Designing a nanobody against the Vescimonas glycine reductase complex protein

Target, a glycine reductase complex protein from Vescimonas (possibly one domain of it): MYLIVTNNPMAAKEFAGQGEVRLYPEDTYREILVRARDLVYIGHRLCNHPLYGSLRPHETPYRTVVLSDRPQTPDEEECLIMSEAITRIDTFTPPDRAKMPQRILEDYQMIDCSLVRNTFAF

Starting nanobody, numbered sequentially rather than by an antibody scheme: QVQLVETGGGLVQPGGSLRLSCAASGFTLSKHVTGWARQVPGKGLEWVSYIYPRGKTFYQDSVKGRFTISRDNAKSTVYLQMNSLKPEDTAVYYCATTQSYFFLDPEDASWGQGTQVTVSS

A model of the two together, with the target as the first chain:
């Protein structure tokens, strides 16, 4: 079972069977990363890459972070991965969801799900 | 001087396997984020897999379960084991490394020359 932190309502629906979903639909992707970082800091294990290995992580307003459902002793390397991910995303200008058509937002929601889906199959 | 040399590419049929090697010199492999990226024909550069200094690994979603990154610090070599290969895996595969703890920007990295992987019937 997993703990899933997301601002993507489509991911919350698709992955509801995989564990606890914490949906924050008004959060920016940065705010999602901060919530995930704080959970990693108290010992939740990071199960997917927080920026999906993307060269342009700022091009989507959505972010879904998959964590272990129970905390353990915090892992120093995963803490650094989260803090460095936030530092990296801060070098970009974030997208403005208020200026995006709903169809475009739904396309980004679907893409976000596709980038996370195989986390659960393995 | 940092140097990365990829080997192990080639032609393989769908469903086949290849193992890529990246021989590293000029730095301590266990102190860098090292990984693989690929240049798909007609598309841009995309990251495939990373291995972090203390051994945490990540994979692009499309290769999870099929590809495995590993590292031999004594031989200063990073490997990519590629199983169940598909035609869409056809690309030039590059090894890359950075001292940044998070590797997102190609300009922050040192790159190898690349090795061609072709998956075709």
């Amino acid at each position: 079972m997993y703990l899933i932190v997301t601002n993507n309502p489509m991911a919350a629906k698709e992955f509801a069977g995989q564990g606890e979903v914490r949906l924050y639909p008004e959060d920016t992707y940065r705010e999602i990363l901060v919530r995930a970082r704080d959970l990693v800091y108290i010992g939740h294990r990071l199960c997917n890459h927080p920026l999906y290995g993307s060269l342009r992580p700022h091009e989507t307003p959505y972010r879904t972070v998959v964590l272990s459902d129970r905390p353990q002793t915090p892992d120093e390397e995963e803490c650094l991965i989260m803090s460095e991910a936030i530092t990296r995303i801060d070098t970009f200008t974030p997208p403005d969801r208020a200026k995006m058509p709903q169809r475009i937002l739904e396309d980004y929601q679907m893409i976000d799900c596709s980038l996370v889906r195989n986390t659960f199959a393995f | 001087q940092v140097q990365l040399v990829e080997t192990g590419g080639g032609l393989v049929q769908p469903g086949g396997s290849l193992r890529l090697s990246c021989a590293a010199s000029g730095f301590t492999l266990s102190k860098h984020v090292t990984g693989w990226a690929r240049q798909v024909p007609g598309k841009g550069l995309e990251w495939v897999s990373y291995i972090y200094p203390r051994g945490k690994t990540f994979y692009q979603d499309s290769v999870k379960g099929r590809f495995t990154i590993s590292r031999d610090n004594a031989k200063s070599t990073v490997y990519l084991q590629m199983n169940s290969l598909k035609p869409e895996d056809t690309a030039v595969y590059y090894c890359a490394t950075t001292q940044s703890y998070f590797f997102l920007d190609p300009e922050d990295a040192s790159w190898g020359q690349g090795t061609q992987v072709t998956v075709s019937s």

Every structure and binding outcome here is a computed prediction, and nothing has been measured.

Trial 1. Y52L+Y101S changes two binder tyrosines. Y52 in CDR2 lies against target E77 and I81, while Y101 in CDR3 covers E77, L80, I81 and E84 on the same helix. Placed in the starting design, the pair shifts predicted binding very unfavorably. No reliable binding arrangement emerges. Leucine is smaller and serine much smaller, so lost helix coverage is a plausible cause, though either mutation could be responsible.

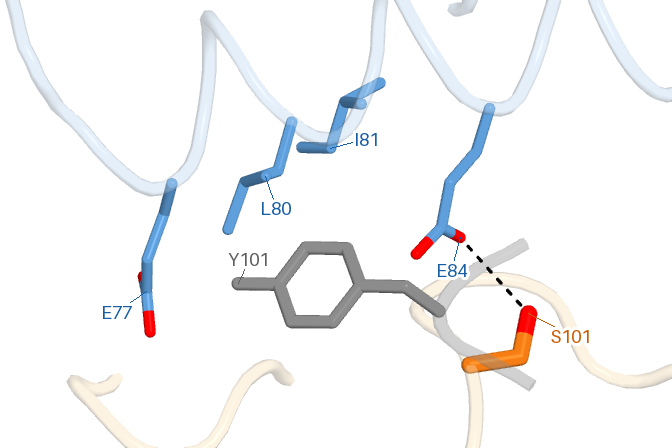
Y101S beside target E77, L80, I81 and E84, with the old side chain gray, the new one orange and target residues blue. In every panel, a dashed line is a polar contact in that particular model; the description keeps to bonds found in a majority of the models.

Trial 2. G55P+F58W alters CDR2, where G55 grazes target E77 and F58 sits between target loop residues L46, N48 and H49 and the helix's I81. If tested, this variant is expected to come out far behind the starting design. Its position on the target is uncertain. Proline restricts a backbone that glycine leaves flexible, and tryptophan may be too large for the phenylalanine's space.

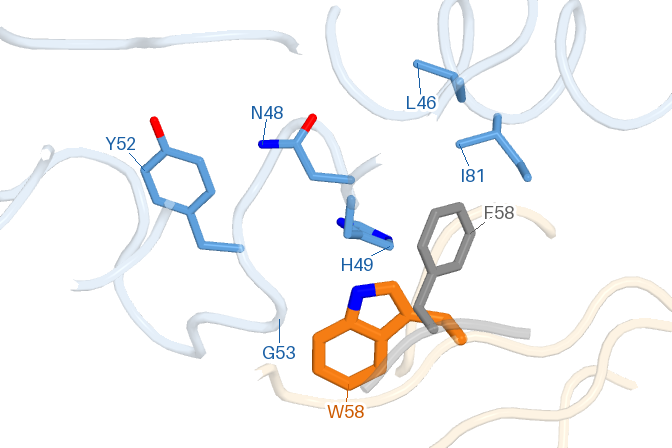
F58W with target L46, N48, H49 and I81.

Trial 3. Y52W+G55N enlarges the binder tyrosine that touches target E77 and I81, along with the glycine that brushes E77. The computed verdict is greatly reduced binding, with no dependable docking. Tryptophan keeps an aromatic ring at 52, so aromatic character may not be enough there, but adding a side chain at 55 could equally be disturbing the loop.

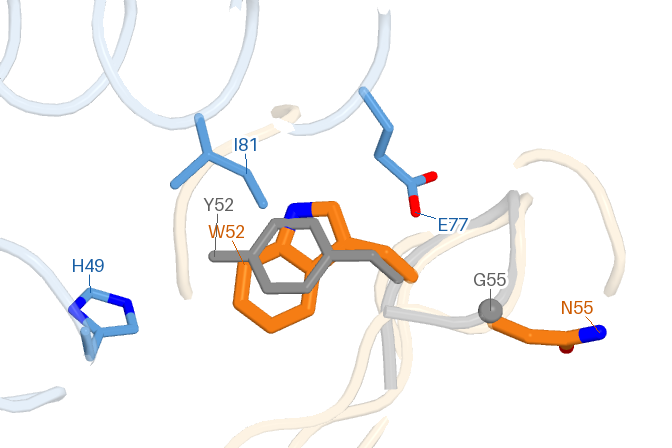
Y52W+G55N near target H49, E77 and I81.

Trial 4. Y52H+K56D pairs a smaller ring at binder 52 with a charge reversal. Binder K56 lies along target E78 and forms a salt bridge with it, hydrogen bonds to the backbone of L46, and uses its own backbone to bond to E77. With these mutations, predicted binding comes out much weaker than for the starting design. The model cannot place the variant convincingly. Aspartate would put a negative charge beside two target glutamates, a likely penalty whatever the histidine does.

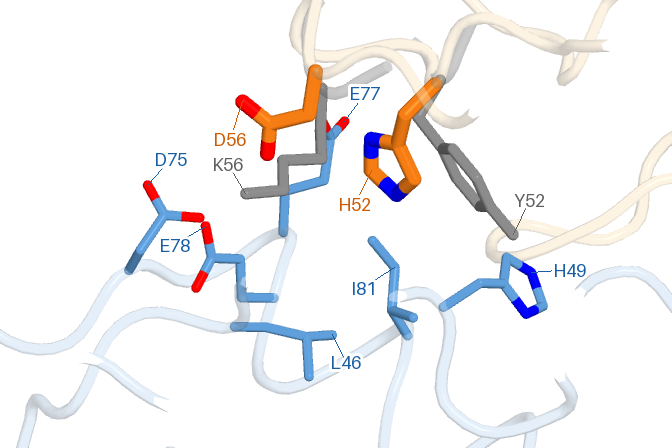
Y52H+K56D laid onto the earlier design's pose, near target L46, H49, E77 and E78.

Trial 5. Y52H+F58W changes two CDR2 rings that both touch target I81, with Y52 also reaching E77 and F58 reaching L46, N48 and H49. Put into the starting design, the pair moves predicted binding sharply downward. No trustworthy complex forms. Shrinking one ring while enlarging the other may spoil their shared fit around I81.

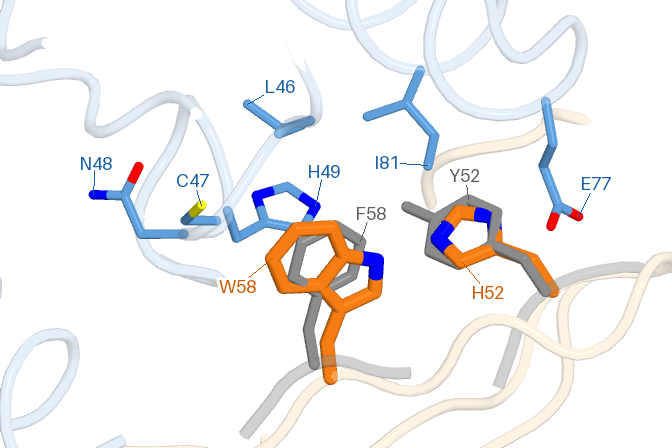
Y52H+F58W among target L46, N48, H49, E77 and I81.

Trial 6. Y52R+R54Y+D105G replaces the binder's Y52 and two charged residues. R54 forms a salt bridge with target E76 and meets E77 through packing and a backbone hydrogen bond, while D105 in CDR3 pairs with target R88. In a test, this variant should finish far behind the starting design, by prediction. Its placement is unresolved. Removing two salt-bridge partners and the ring beside I81 probably costs more than a new arginine near E77 can repay.

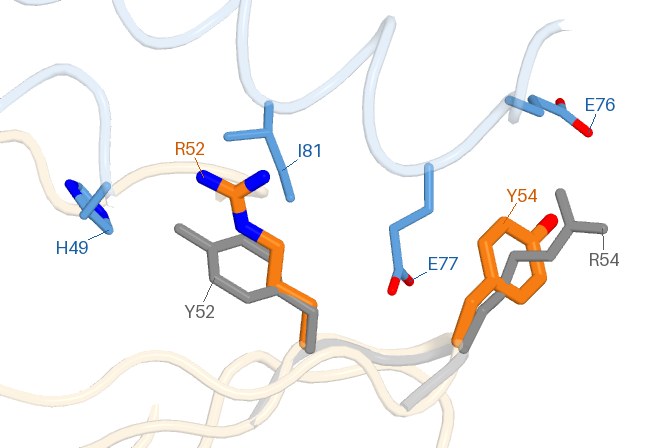
Y52R+R54Y laid onto the earlier design's pose, beside target H49, E76, E77 and I81.

Trial 7. Y52N+F102Y+L104N makes three binder positions more polar. Y52 meets target E77 and I81, F102 nestles among H49, L51, E84, A85 and R88, and L104 leans on R88. The predicted verdict is a large loss of binding, and no clear binding mode appears. The asparagines give up hydrophobic surface, and the added hydroxyl at 102 may lack room or a partner.

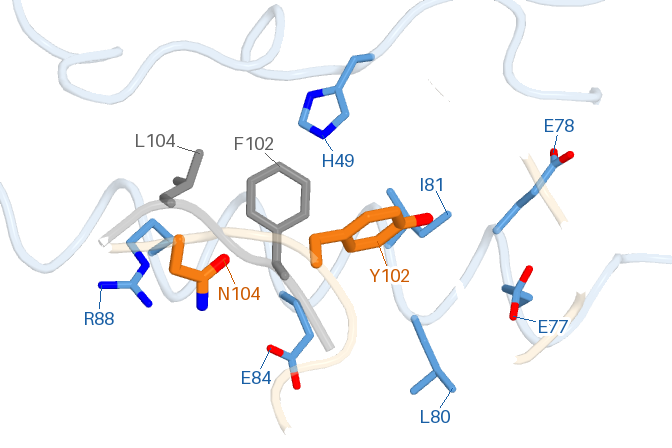
F102Y+L104N laid onto the earlier design's pose, with target H49, I81, E84 and R88.

Trial 8. K56Y+D108H replaces the binder lysine that engages target L46, E77 and E78, plus a CDR3 aspartate with no lasting target contact. With this pair, modelled binding is much weaker than for the starting design. The docking is again unreliable. Tyrosine, like aspartate earlier, cannot form a salt bridge with E78, which suggests that 56 needs its positive charge, although D108H may also contribute.

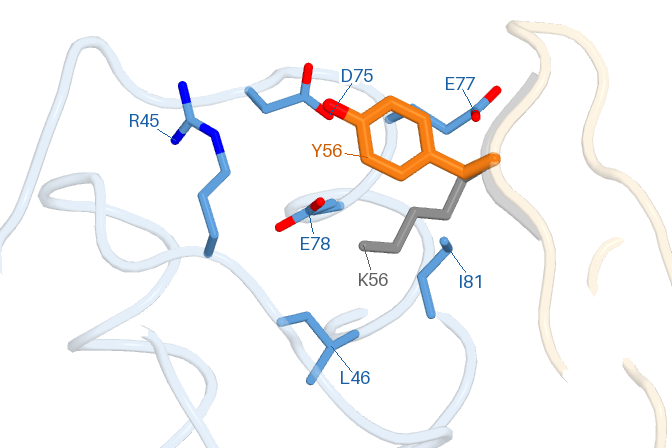
K56Y laid onto the earlier design's pose, near target L46, E77 and E78.

Trial 9. F58V+F102L swaps out the two binder phenylalanines that touch target H49. F58 also meets L46, N48 and I81, and F102 meets L51, E84, A85 and R88. Introduced into the starting design, these mutations shift computed binding strongly for the worse. There is no credible pose to inspect. Both replacements are hydrophobic, so the size and flat shape of at least one ring probably matter.

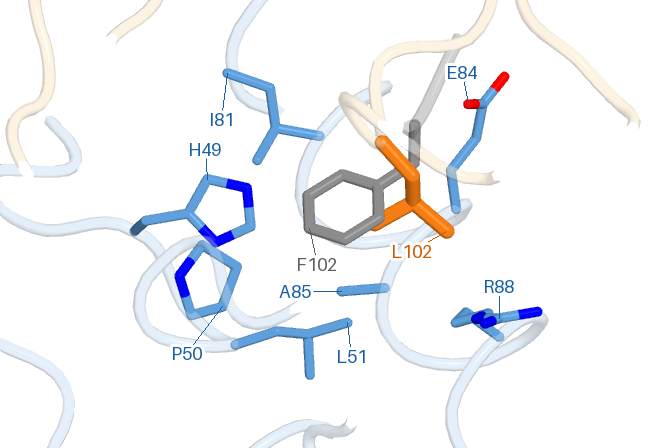
F102L among target H49, L51, E84, A85 and R88.

Trial 10. F58Y+L104I is chemically conservative. It adds a hydroxyl to the binder ring beside target L46, N48, H49 and I81, and moves a branch in the side chain resting on R88. If tested, it is predicted to trail the starting design by a wide margin. The model finds no convincing fit. A snug site at 58 might exclude the hydroxyl, or isoleucine might reshape CDR3, but the contacts do not settle it.

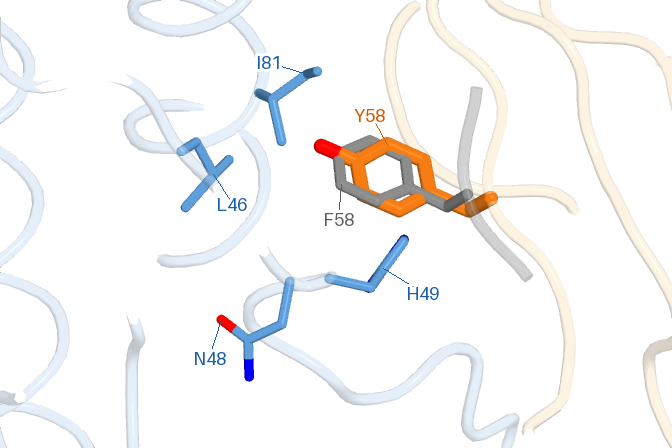
F58Y beside target L46, N48, H49 and I81.

Trial 11. F58Q+D108Y puts a polar side chain at binder 58, whose ring touches target L46 and I81, and an aromatic one at 108, which has no steady target partner. The modelled verdict is heavily reduced binding, with no well-defined complex. Glutamine probably suits those hydrophobic neighbors poorly. Position 108 has now changed in two much weaker variants, however, so it cannot be assumed harmless.

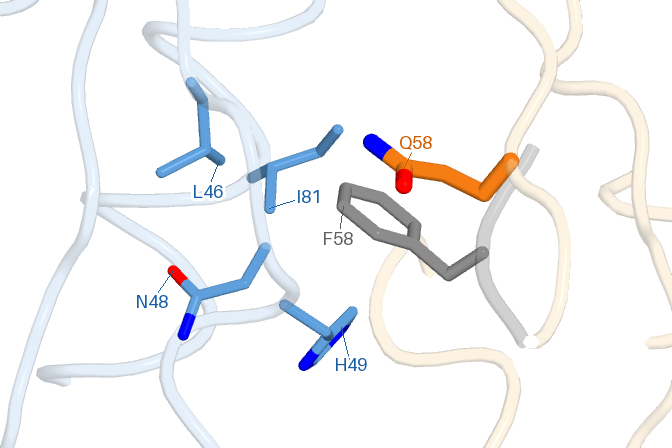
F58Q with target L46, N48, H49 and I81.

Trial 12. Y50K+F58L+Y101H replaces three binder rings: Y50 against target H49, F58 between the target loop and I81, and Y101 along E77, L80, I81 and E84. With all three mutations, expected binding falls far below that of the starting design. The variant has no dependable placement. Lost aromatic surface is a reasonable guess, though the blame cannot be divided.

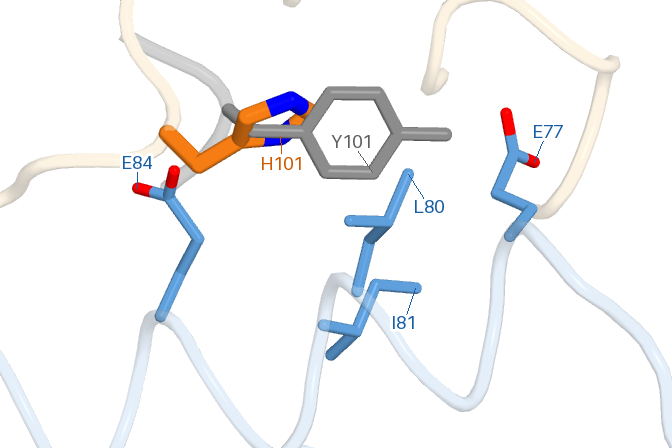
Y101H laid onto the earlier design's pose, against target E77, L80, I81 and E84.

Trial 13. Q99E+D105E changes CDR3, where Q99 has no steady target contact and D105 forms a salt bridge with target R88. Placed in the starting design, the pair shifts predicted binding very favorably, and both mutations carry forward. E99 still has no regular partner, and E105 only skims target L55 and F92. Binder L104 gains contact with target P57 and F92, while Y101 loses E77. The longer acid may let CDR3 settle differently, but neither mutation is tested alone and the contacts do not clearly explain so large a gain.

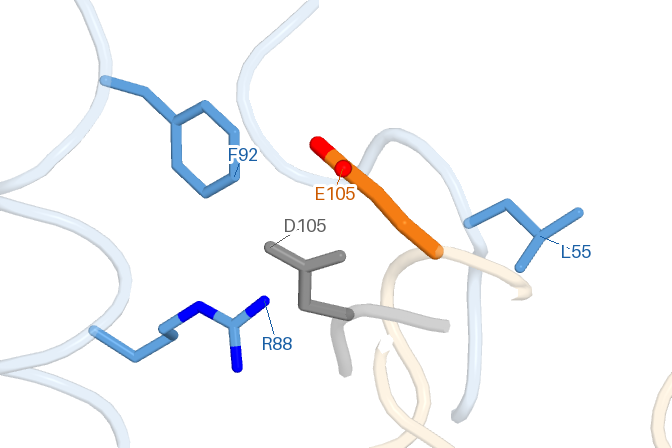
D105E near target L55, R88 and F92.

Trial 14. P53K+P106R+E107S replaces a CDR2 proline that just reaches target E77 and two CDR3 residues without lasting target contacts. If tested, it is expected to come out ahead of the best design so far, so all three mutations are kept. Binder K53 makes a backbone hydrogen bond to E77, R106 and S107 stay clear of the target, and K56 loses a contact with target I81. Replacing proline frees a backbone NH, which may account for the new bond. The added positive charge could also suit this acidic patch, though the credit belongs to the set.

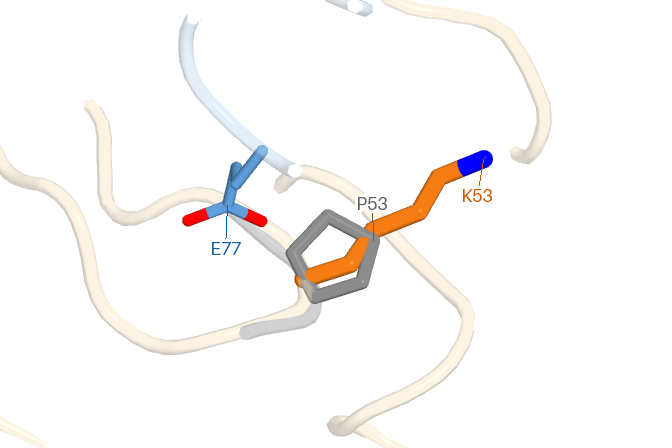
P53K beside target E77.

Trial 15. Y52H+E105G changes binder Y52, which now hydrogen bonds to target H49 as well as touching E77 and I81, and E105, which lightly brushes L55 and F92. The predicted verdict is far weaker binding than for the best design so far, which stays in place. No reliable complex is found. Histidine may be too short to bridge loop and helix as tyrosine does, while glycine removes a charge and may loosen CDR3.

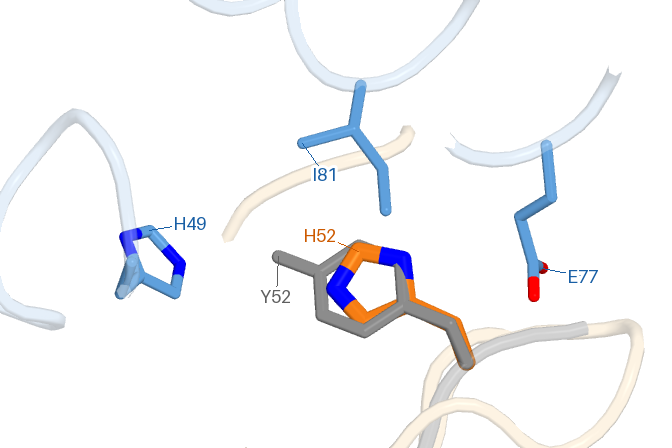
Y52H with target H49, E77 and I81.

Trial 16. L29I+T34M alters two CDR1 residues, neither in steady contact with the target. With this pair, predicted binding comes out stronger than for the best design so far, and both mutations are kept. The new side chains also stay off the target. Binder W47 gains a hydrogen bond to the backbone of target L51, and R54 switches its salt bridge from target E76 to D75. Hydrogen bonds are lost between binder Y50 and the target's G53 backbone, and between the K56 backbone and target E77. Altered packing within the nanobody may reposition the binding loops, but this mixed exchange does not explain the gain by itself.

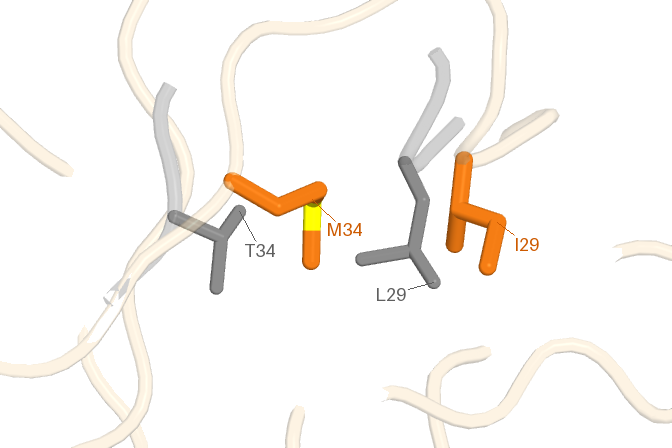
L29I+T34M, with no target residue close enough to be drawn.

The best design overall carries L29I+T34M+P53K+Q99E+D105E+P106R+E107S. It is predicted to bind far better than the start, with a confidently modelled interface.

Final nanobody: QVQLVETGGGLVQPGGSLRLSCAASGFTISKHVMGWARQVPGKGLEWVSYIYKRGKTFYQDSVKGRFTISRDNAKSTVYLQMNSLKPEDTAVYYCATTESYFFLERSDASWGQGTQVTVSS

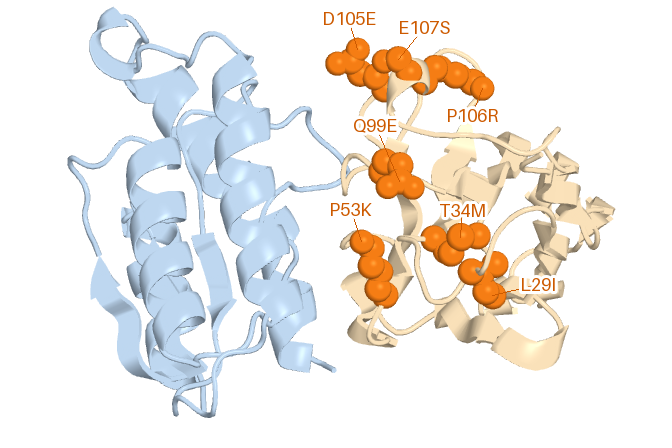
The whole final complex, with the target pale blue, the binder pale orange and side chains that differ from the start as orange spheres.

The predictions favor an aromatic core spanning the target's H49 loop and the helix from E77 to R88. On the binder, that means tyrosine at 52 to touch I81 and hydrogen bond to H49, phenylalanines at 58 and 102, and tyrosine at 101 over target L80, I81 and E84. Binder W47 and Y50 add contacts to the loop, L104 rests against target P57 and R88, and framework D61 and K64 engage target N118.

Around that core, they favor complementary charges. Binder R54 and K56 pair with target D75 and E78, and the backbone at 53 bonds to target E77. In the final model, binder E105 and D108 both form salt bridges with target R88, so a residue that looks idle in one structure may take part in another.

The predictions argue against resizing or replacing the core rings, even conservatively, and against removing those charges or replacing binder G55. Every trial combines mutations, so these preferences come from patterns rather than isolated effects. The computed gains all come from changes at the rim or away from the interface, with the aromatic core left intact.